# Nanobody variants against a putative Bacteroidota restriction endonuclease

The starting design was a 116-residue nanobody (VHH) that could not be placed reliably on its target, a putative restriction endonuclease domain-containing protein from unclassified Bacteroidota. All structures and changes in binding described here were computational predictions, and none was checked by experiment.

Target sequence, possibly one domain of the protein: MSTAVAPRRTTVEEYLTLDAEADEVRYEYLDGRVWALAGATPPHNLVKDNVRTELHTRIRPRECRSFTSDQRVKLADGRYVYPDVVVVCGPPEYTDESPPSLVNPKLLVEVTSESTSDRDHEDKLDAYLQLDSLQEYWIASPSRVLLTQYVRRGDEWIVRLVRGRGSTVHSDALEIDVPMESMYALVETEEDEDAGETPAEDG

Starting nanobody: EVKLVESGGGLVQPGGSLRLSCAASGSIFGPIYMGWYRQTPGKQRDLVADISIVGTTEYGDSVKGRFTISRDNTKNTVYLQMNSLKPEDTAVYYCYGFYPGDDDYWGQGTQVTVSS

Predicted structure:
Amino acid sequence: MSTAVAPRRTTVEEYLTLDAEADEVRYEYLDGRVWALAGATPPHNLVKDNVRTELHTRIRPRECRSFTSDQRVKLADGRYVYPDVVVVCGPPEYTDESPPSLVNPKLLVEVTSESTSDRDHEDKLDAYLQLDSLQEYWIASPSRVLLTQYVRRGDEWIVRLVRGRGSTVHSDALEIDVPMESMYALVETEEDEDAGETPAEDG
Amino acid sequence: EVKLVESGGGLVQPGGSLRLSCAASGSIFGPIYMGWYRQTPGKQRDLVADISIVGTTEYGDSVKGRFTISRDNTKNTVYLQMNSLKPEDTAVYYCYGFYPGDDDYWGQGTQVTVSS
């Protein structure tokens, strides 16, 4: 005999209402399911802020703008997400829903976490790569100086791994160069610990 | 952690009324749905009523027209007005909350007894 609390299928209207009424929490949505974005760690926040800052200063001559964390994006598969950094070039386009969601980002950046939600992010990758406007997708580590860069080339995507503070990320889509050192400024990473940045100098 | 606290149960005669309430606390996340299930000994829990954050309601067939669910989103509180109570409404009534991440939470239950 079913006691059934059947699996709930939350409507888009219910999701948008929940998300709009939230004070300090953002929610993501796909196919009747809603989950909360976890609070970010200090390294996560620092990398996110550094990346946004470096992008912001370099993209203004390209008639682009950037947003952090508070810009909801609707993806081609009906997913609603809050990427860590969103870049739009030219006029932003939005859904007709209330509140509206952005549909035409040119670049998205995610800073990873070490939770099980990282595995759910593989499904996000597929959804991002299907978004017609998207030219690049960056995945940055908060704990290592490492960025995975997906770059659209026609109907295909290529993947670049950029490692180390001495490296530079080149964006073909935005025609900019961003030093990895700048994106990881003031961020303590595993490389710093491994490189012997211990207090040996002062004893 | 989420806590759901029911109140309003008790003993009532057939044809009487009771009003249940349930307040949710202990999470920064808001519940998407709140509502009530009931259970008699030896049976599974059955939906009585629930209500979504946008006010959409669902009722069990046996209570339609007699019970009314309502919700105060600012207090994360749900209310169940039970009218024209029948002996077959006798059960333990559990508050239920459905949260983001497919997380279900249940209250400890409150007894409703309808007998002369």

Residues are numbered sequentially along each chain, without an antibody numbering scheme. All edits were to the nanobody, and each mutant was built from and compared with the best design up to that point, called the parent sequence.

## 1. Gly30→Arg and Tyr33→Phe

With Gly30→Arg and Tyr33→Phe in CDR1, the mutant outperformed the starting design in silico and became the parent sequence. It adopted a defined pose, with Arg30 forming a salt bridge to target Glu21 and Phe33 resting against target Arg8 and Glu14. The charge pair may have anchored the loop, although neither edit was tested alone.

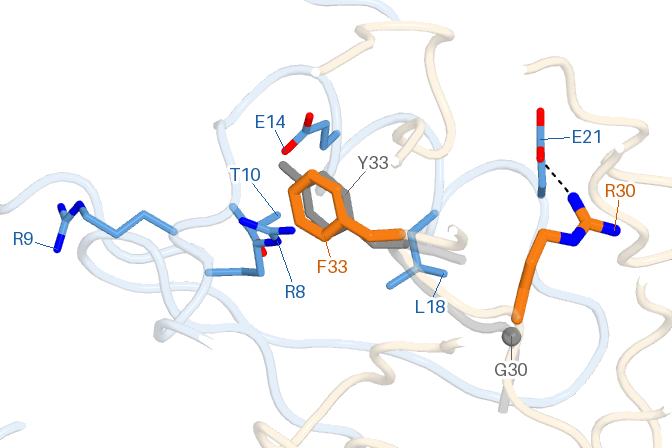
Gly30→Arg and Tyr33→Phe near target Arg8, Glu14 and Glu21, with old side chains gray, new ones orange and target residues blue. Here and below, any dashes link polar atoms that lie close in one sampled model; the text goes by what most predictions agree on, which may be fewer bonds.

## 2. Ile53→Gln

The CDR2 edit Ile53→Gln underperformed by a wide margin in silico. Ile53 had packed against target Glu14, Thr17 and Leu18, whereas the mutant had no dependable pose. A polar amide was probably a poor substitute for a branched hydrocarbon on this patch.

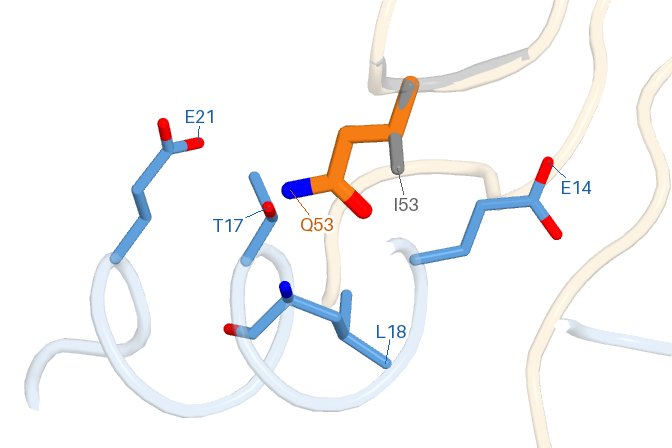
Ile53→Gln laid onto the parent's pose, beside target Glu14, Thr17 and Leu18.

## 3. Ile32→Leu

Ile32→Leu in CDR1 underperformed the parent sequence in silico. Both isomers touched target Leu18 and Val34. Elsewhere, binder Pro100 gained contact with target Val34, while binder Ile53 lost target Thr17, suggesting that the different branching shifted neighboring loops.

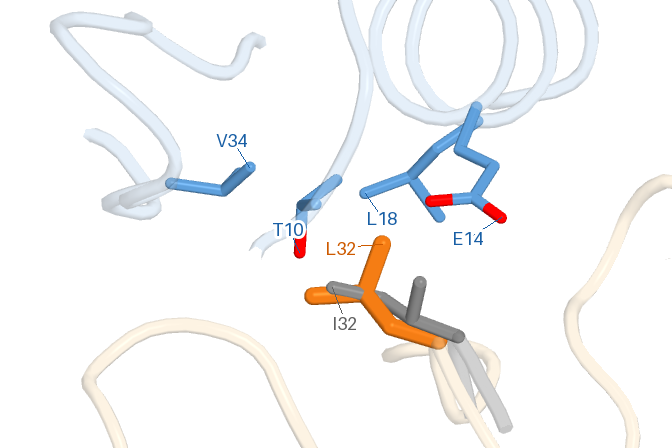
Ile32→Leu beside target Leu18 and Val34.

## 4. Arg30→Ser and Ile53→Pro

Together, Arg30→Ser and Ile53→Pro underperformed severely in silico. The parent's salt bridge to target Glu21 and packing around target Thr17 gave way to an uncertain pose. Serine lacks arginine's charge and reach, and proline restricts the backbone, so either edit could have been responsible.

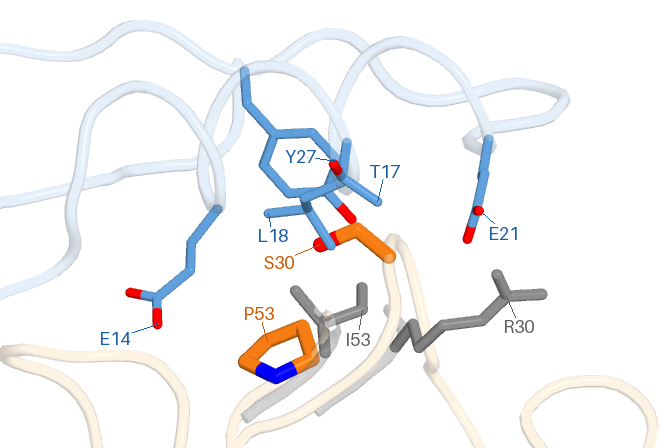
Arg30→Ser and Ile53→Pro overlaid on the parent's pose, near target Thr17, Leu18 and Glu21.

## 5. Phe33→Trp and Phe98→Glu

The mutant combining Phe33→Trp in CDR1 with Phe98→Glu in CDR3 underperformed in silico. Phe33 had lain against target Arg8 and Glu14, but the larger Trp33 only grazed Glu14. Glu98 lost Phe98's light contact with target Arg8, and binder Val54 parted from target Glu13. Poorer packing was a plausible cause, though the edits could not be separated.

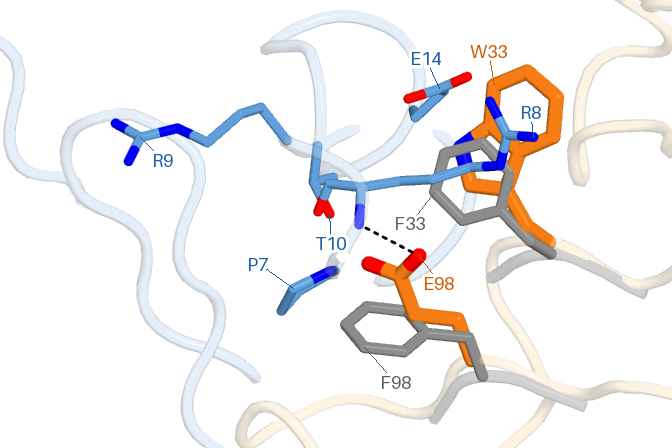
Phe33→Trp and Phe98→Glu near target Arg8 and Glu14.

## 6. Asp104→Val

Asp104→Val in CDR3 greatly outperformed the parent sequence in silico and was carried forward. Aspartate had only brushed target Val5, whereas valine packed against it. The gain probably came from giving this nonpolar side chain a matching partner in place of a charge that is costly to bury.

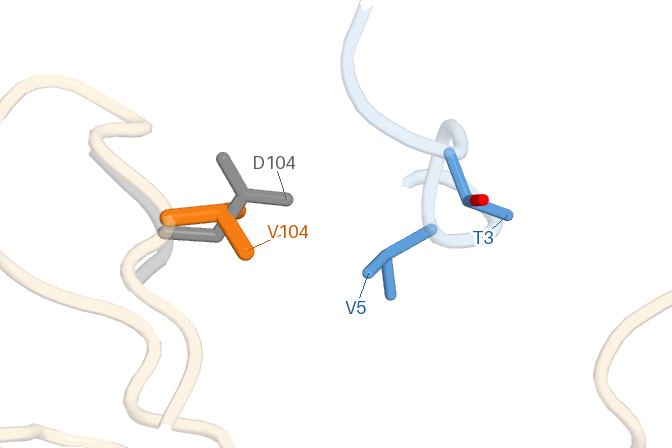
Asp104→Val beside target Thr3 and Val5.

## 7. Gly101→Thr

In silico, the CDR3 edit Gly101→Thr underperformed heavily. Gly101 had shared a backbone-to-backbone hydrogen bond with target Val34, but threonine held no stable contact. Its branching near the backbone may have prevented that pairing. New packing between binder Pro100 and target Leu18 did not compensate.

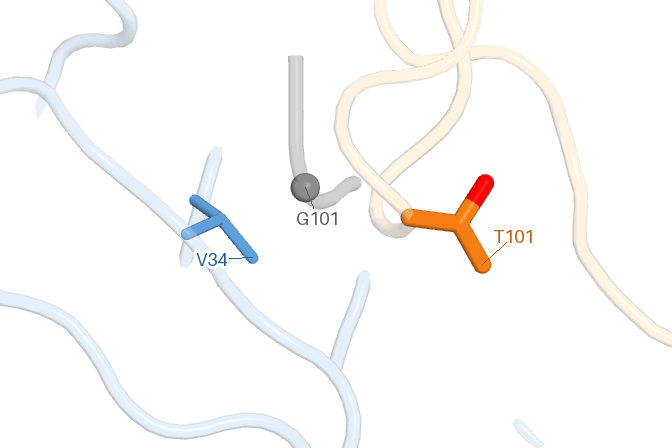
Gly101→Thr beside target Val34.

## 8. Ile53→Glu and Asp102→Gln

Pairing Ile53→Glu with Asp102→Gln in CDR3 gave a mutant that greatly underperformed in silico. It could not be positioned with confidence. One edit put a charge where Ile53 had met target Glu14, Thr17 and Leu18, and the other removed the charge paired with target Arg33. Both may have contributed.

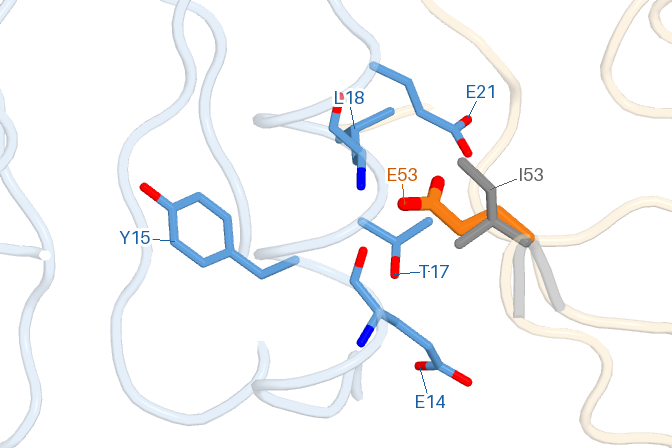
Ile53→Glu superimposed on the parent's pose, near target Glu14, Thr17 and Leu18.

## 9. Phe29→Gln

Phe29→Gln in CDR1 outperformed in silico and joined the parent sequence. The phenyl ring had contacted target Val25, Tyr27 and Ala36. Glutamine kept only the packing against Tyr27 but also hydrogen-bonded to it, so a directed polar contact appeared to suit this site better than broader nonpolar coverage.

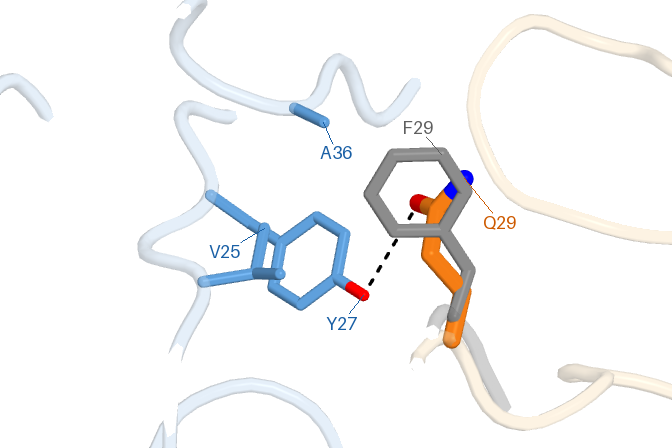
Phe29→Gln beside target Val25, Tyr27 and Ala36.

## 10. Gly101→Leu

The Gly101→Leu mutant underperformed in silico. Leucine preserved the backbone hydrogen bond to target Val34 and added packing against target Trp35, so the contacts did not explain the loss. The loop may favor a conformation that glycine adopts more easily.

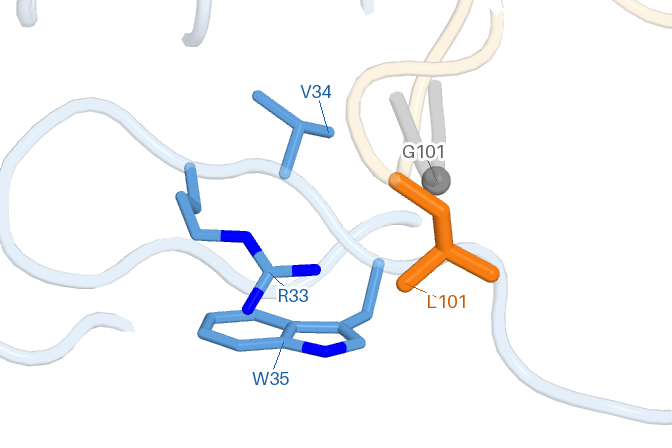
Gly101→Leu near target Arg33, Val34 and Trp35.

## 11. Pro100→Val

With Pro100→Val in CDR3, the nanobody underperformed in silico. Valine retained proline's contacts with target Tyr27 and Val34 and also reached Trp35, but binder Gln29 lost its hydrogen bond to target Tyr27. Proline's rigidity may have helped keep this shared site aligned.

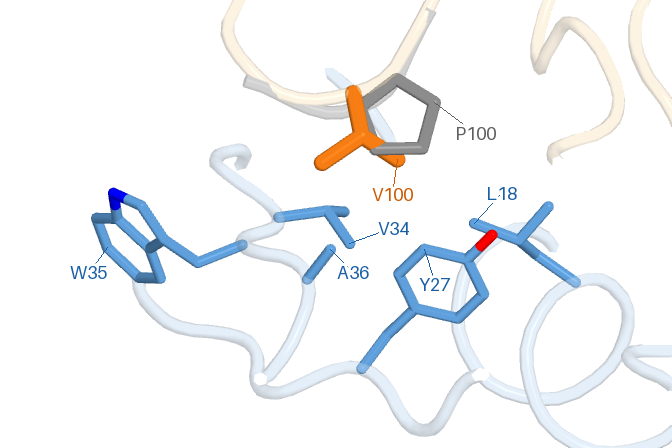
Pro100→Val beside target Tyr27, Val34 and Trp35.

## 12. Phe98→Tyr and Asp102→Tyr

Phe98→Tyr and Asp102→Tyr jointly underperformed in silico. Tyr98 stayed against target Arg8 and added a hydrogen bond to its backbone. Tyr102 exchanged the salt bridge with target Arg33 for packing against target Pro7 and Arg33, while binder Pro100 lost target Val34. These losses may have outweighed the gains, though each edit's share was unknown.

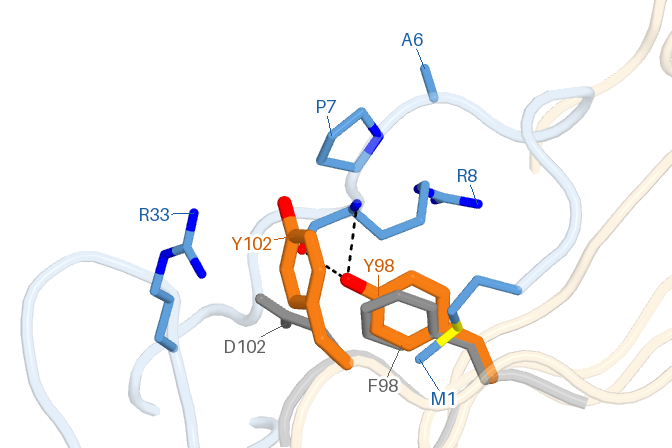
Phe98→Tyr and Asp102→Tyr near target Pro7, Arg8 and Arg33.

## 13. Gln29→Trp

Against the parent sequence, Gln29→Trp underperformed in silico. Like the earlier phenylalanine, tryptophan covered target Val25, Tyr27 and Ala36 without the hydrogen bond to Tyr27. This supported the inference that the bond mattered more than aromatic bulk.

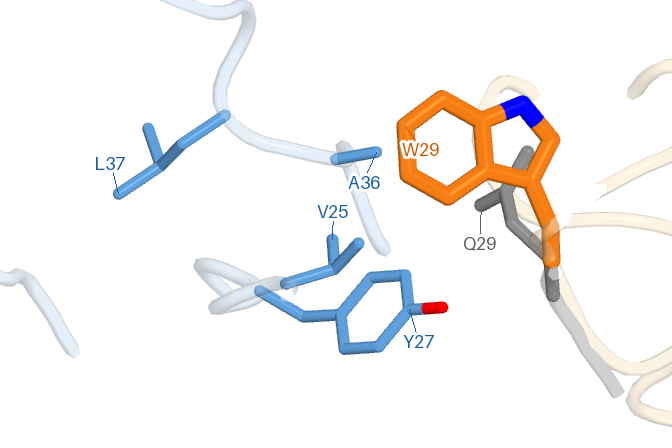
Gln29→Trp beside target Val25, Tyr27 and Ala36.

## 14. Asp102→Glu

Asp102→Glu roughly matched the parent sequence in silico and was not adopted. The longer acid kept the salt bridge to target Arg33 and added packing against it, suggesting that charge mattered more here than length.

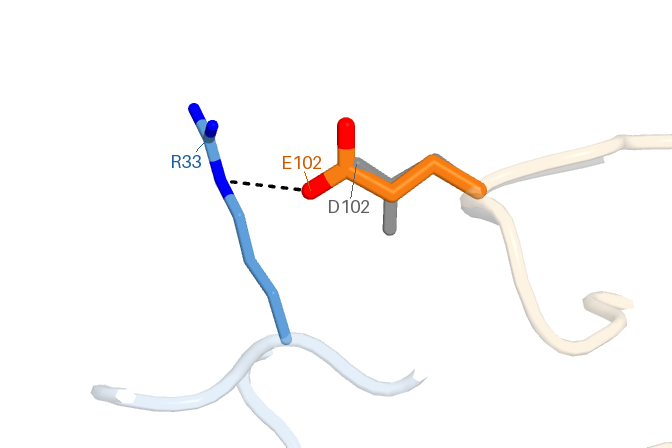
Asp102→Glu beside target Arg33.

## 15. Gln29→Asn and Phe98→Glu

Combining Gln29→Asn with Phe98→Glu produced a mutant that underperformed in silico. Asn29 retained both hydrogen bonding and packing with target Tyr27. Glu98 replaced the ring's packing against target Arg8 with a hydrogen bond to that residue's backbone, and both Glu98 and binder Asp102 touched target Pro7. Both mutants carrying Glu98 fared worse, hinting that the ring was useful, but neither isolated the edit.

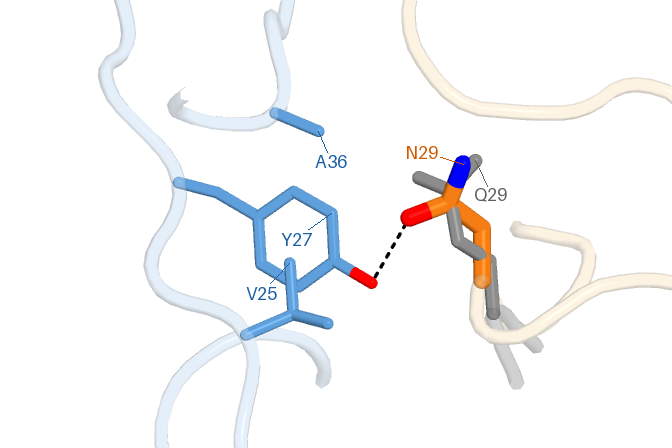
Gln29→Asn near target Val25, Tyr27 and Ala36.

## 16. Arg30→Gly and Ile32→Leu

Arg30→Gly with Ile32→Leu underperformed sharply in silico. Gly30 lost the salt bridge to target Glu21 and only skimmed Leu18, while Leu32 kept isoleucine's contacts with target Thr10, Leu18 and Val34. Binder Ile28 also left target Val25, and binder Gln29 lost its hydrogen bond to target Tyr27. Ile32→Leu alone had cost less in an earlier parent, so removing arginine probably added to the damage.

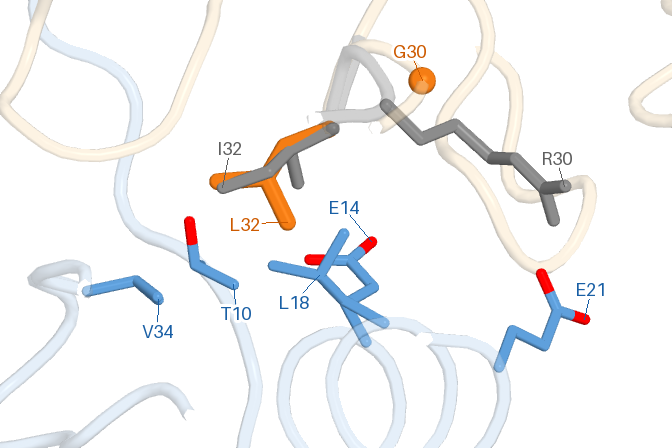
Arg30→Gly and Ile32→Leu near target Leu18, Glu21 and Val34.

## 17. Ile28→Arg

The CDR1 edit Ile28→Arg performed about level with the parent sequence in silico, and isoleucine stayed. Packing against target Val25 gave way to a glancing contact with target Glu24, suggesting that this position contributed little.

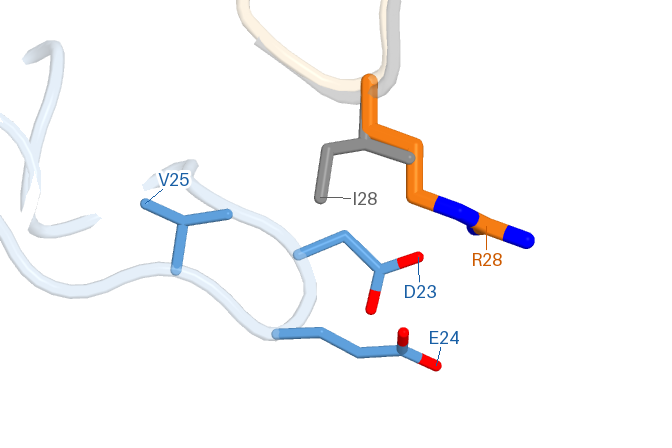
Ile28→Arg beside target Asp23, Glu24 and Val25.

## The best design

Mutant 9 was the best overall and far outperformed the starting design in silico. It carried Phe29→Gln, Gly30→Arg, Tyr33→Phe and Asp104→Val, and its interface was predicted with confidence.

Final sequence: EVKLVESGGGLVQPGGSLRLSCAASGSIQRPIFMGWYRQTPGKQRDLVADISIVGTTEYGDSVKGRFTISRDNTKNTVYLQMNSLKPEDTAVYYCYGFYPGDDVYWGQGTQVTVSS

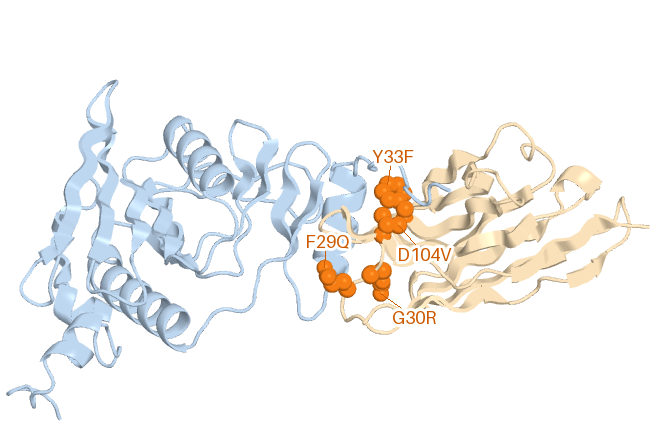
The final complex, with the target pale blue, the nanobody pale orange and side chains that differ from the start as orange spheres.

## What this target wants from a binder

The predictions favored nonpolar side chains at binder Ile32, Phe33 and Ile53, which together covered the target surface around Glu14, Thr17 and Leu18. They also favored Val104, which joined binder Tyr37, Tyr96 and Trp106 around target Val5. Binder Phe98 lay against target Arg8, whose salt bridges to binder Asp50 and Glu58 were not tested by any edit.

The preferred polar contacts were binder Gln29 to target Tyr27, binder Arg30 to target Glu21, and either acid at binder position 102 to target Arg33. Binder Pro100 and Gly101 were best left in place against target Val34, whereas position 28 tolerated arginine.

The predictions argued against polar residues at binder position 53, aromatic rings at 29, leucine at 32, larger residues at 101 and aspartate at 104. Extra contacts alone did not ensure better predicted binding, particularly when they came at the cost of a hydrogen bond or salt bridge.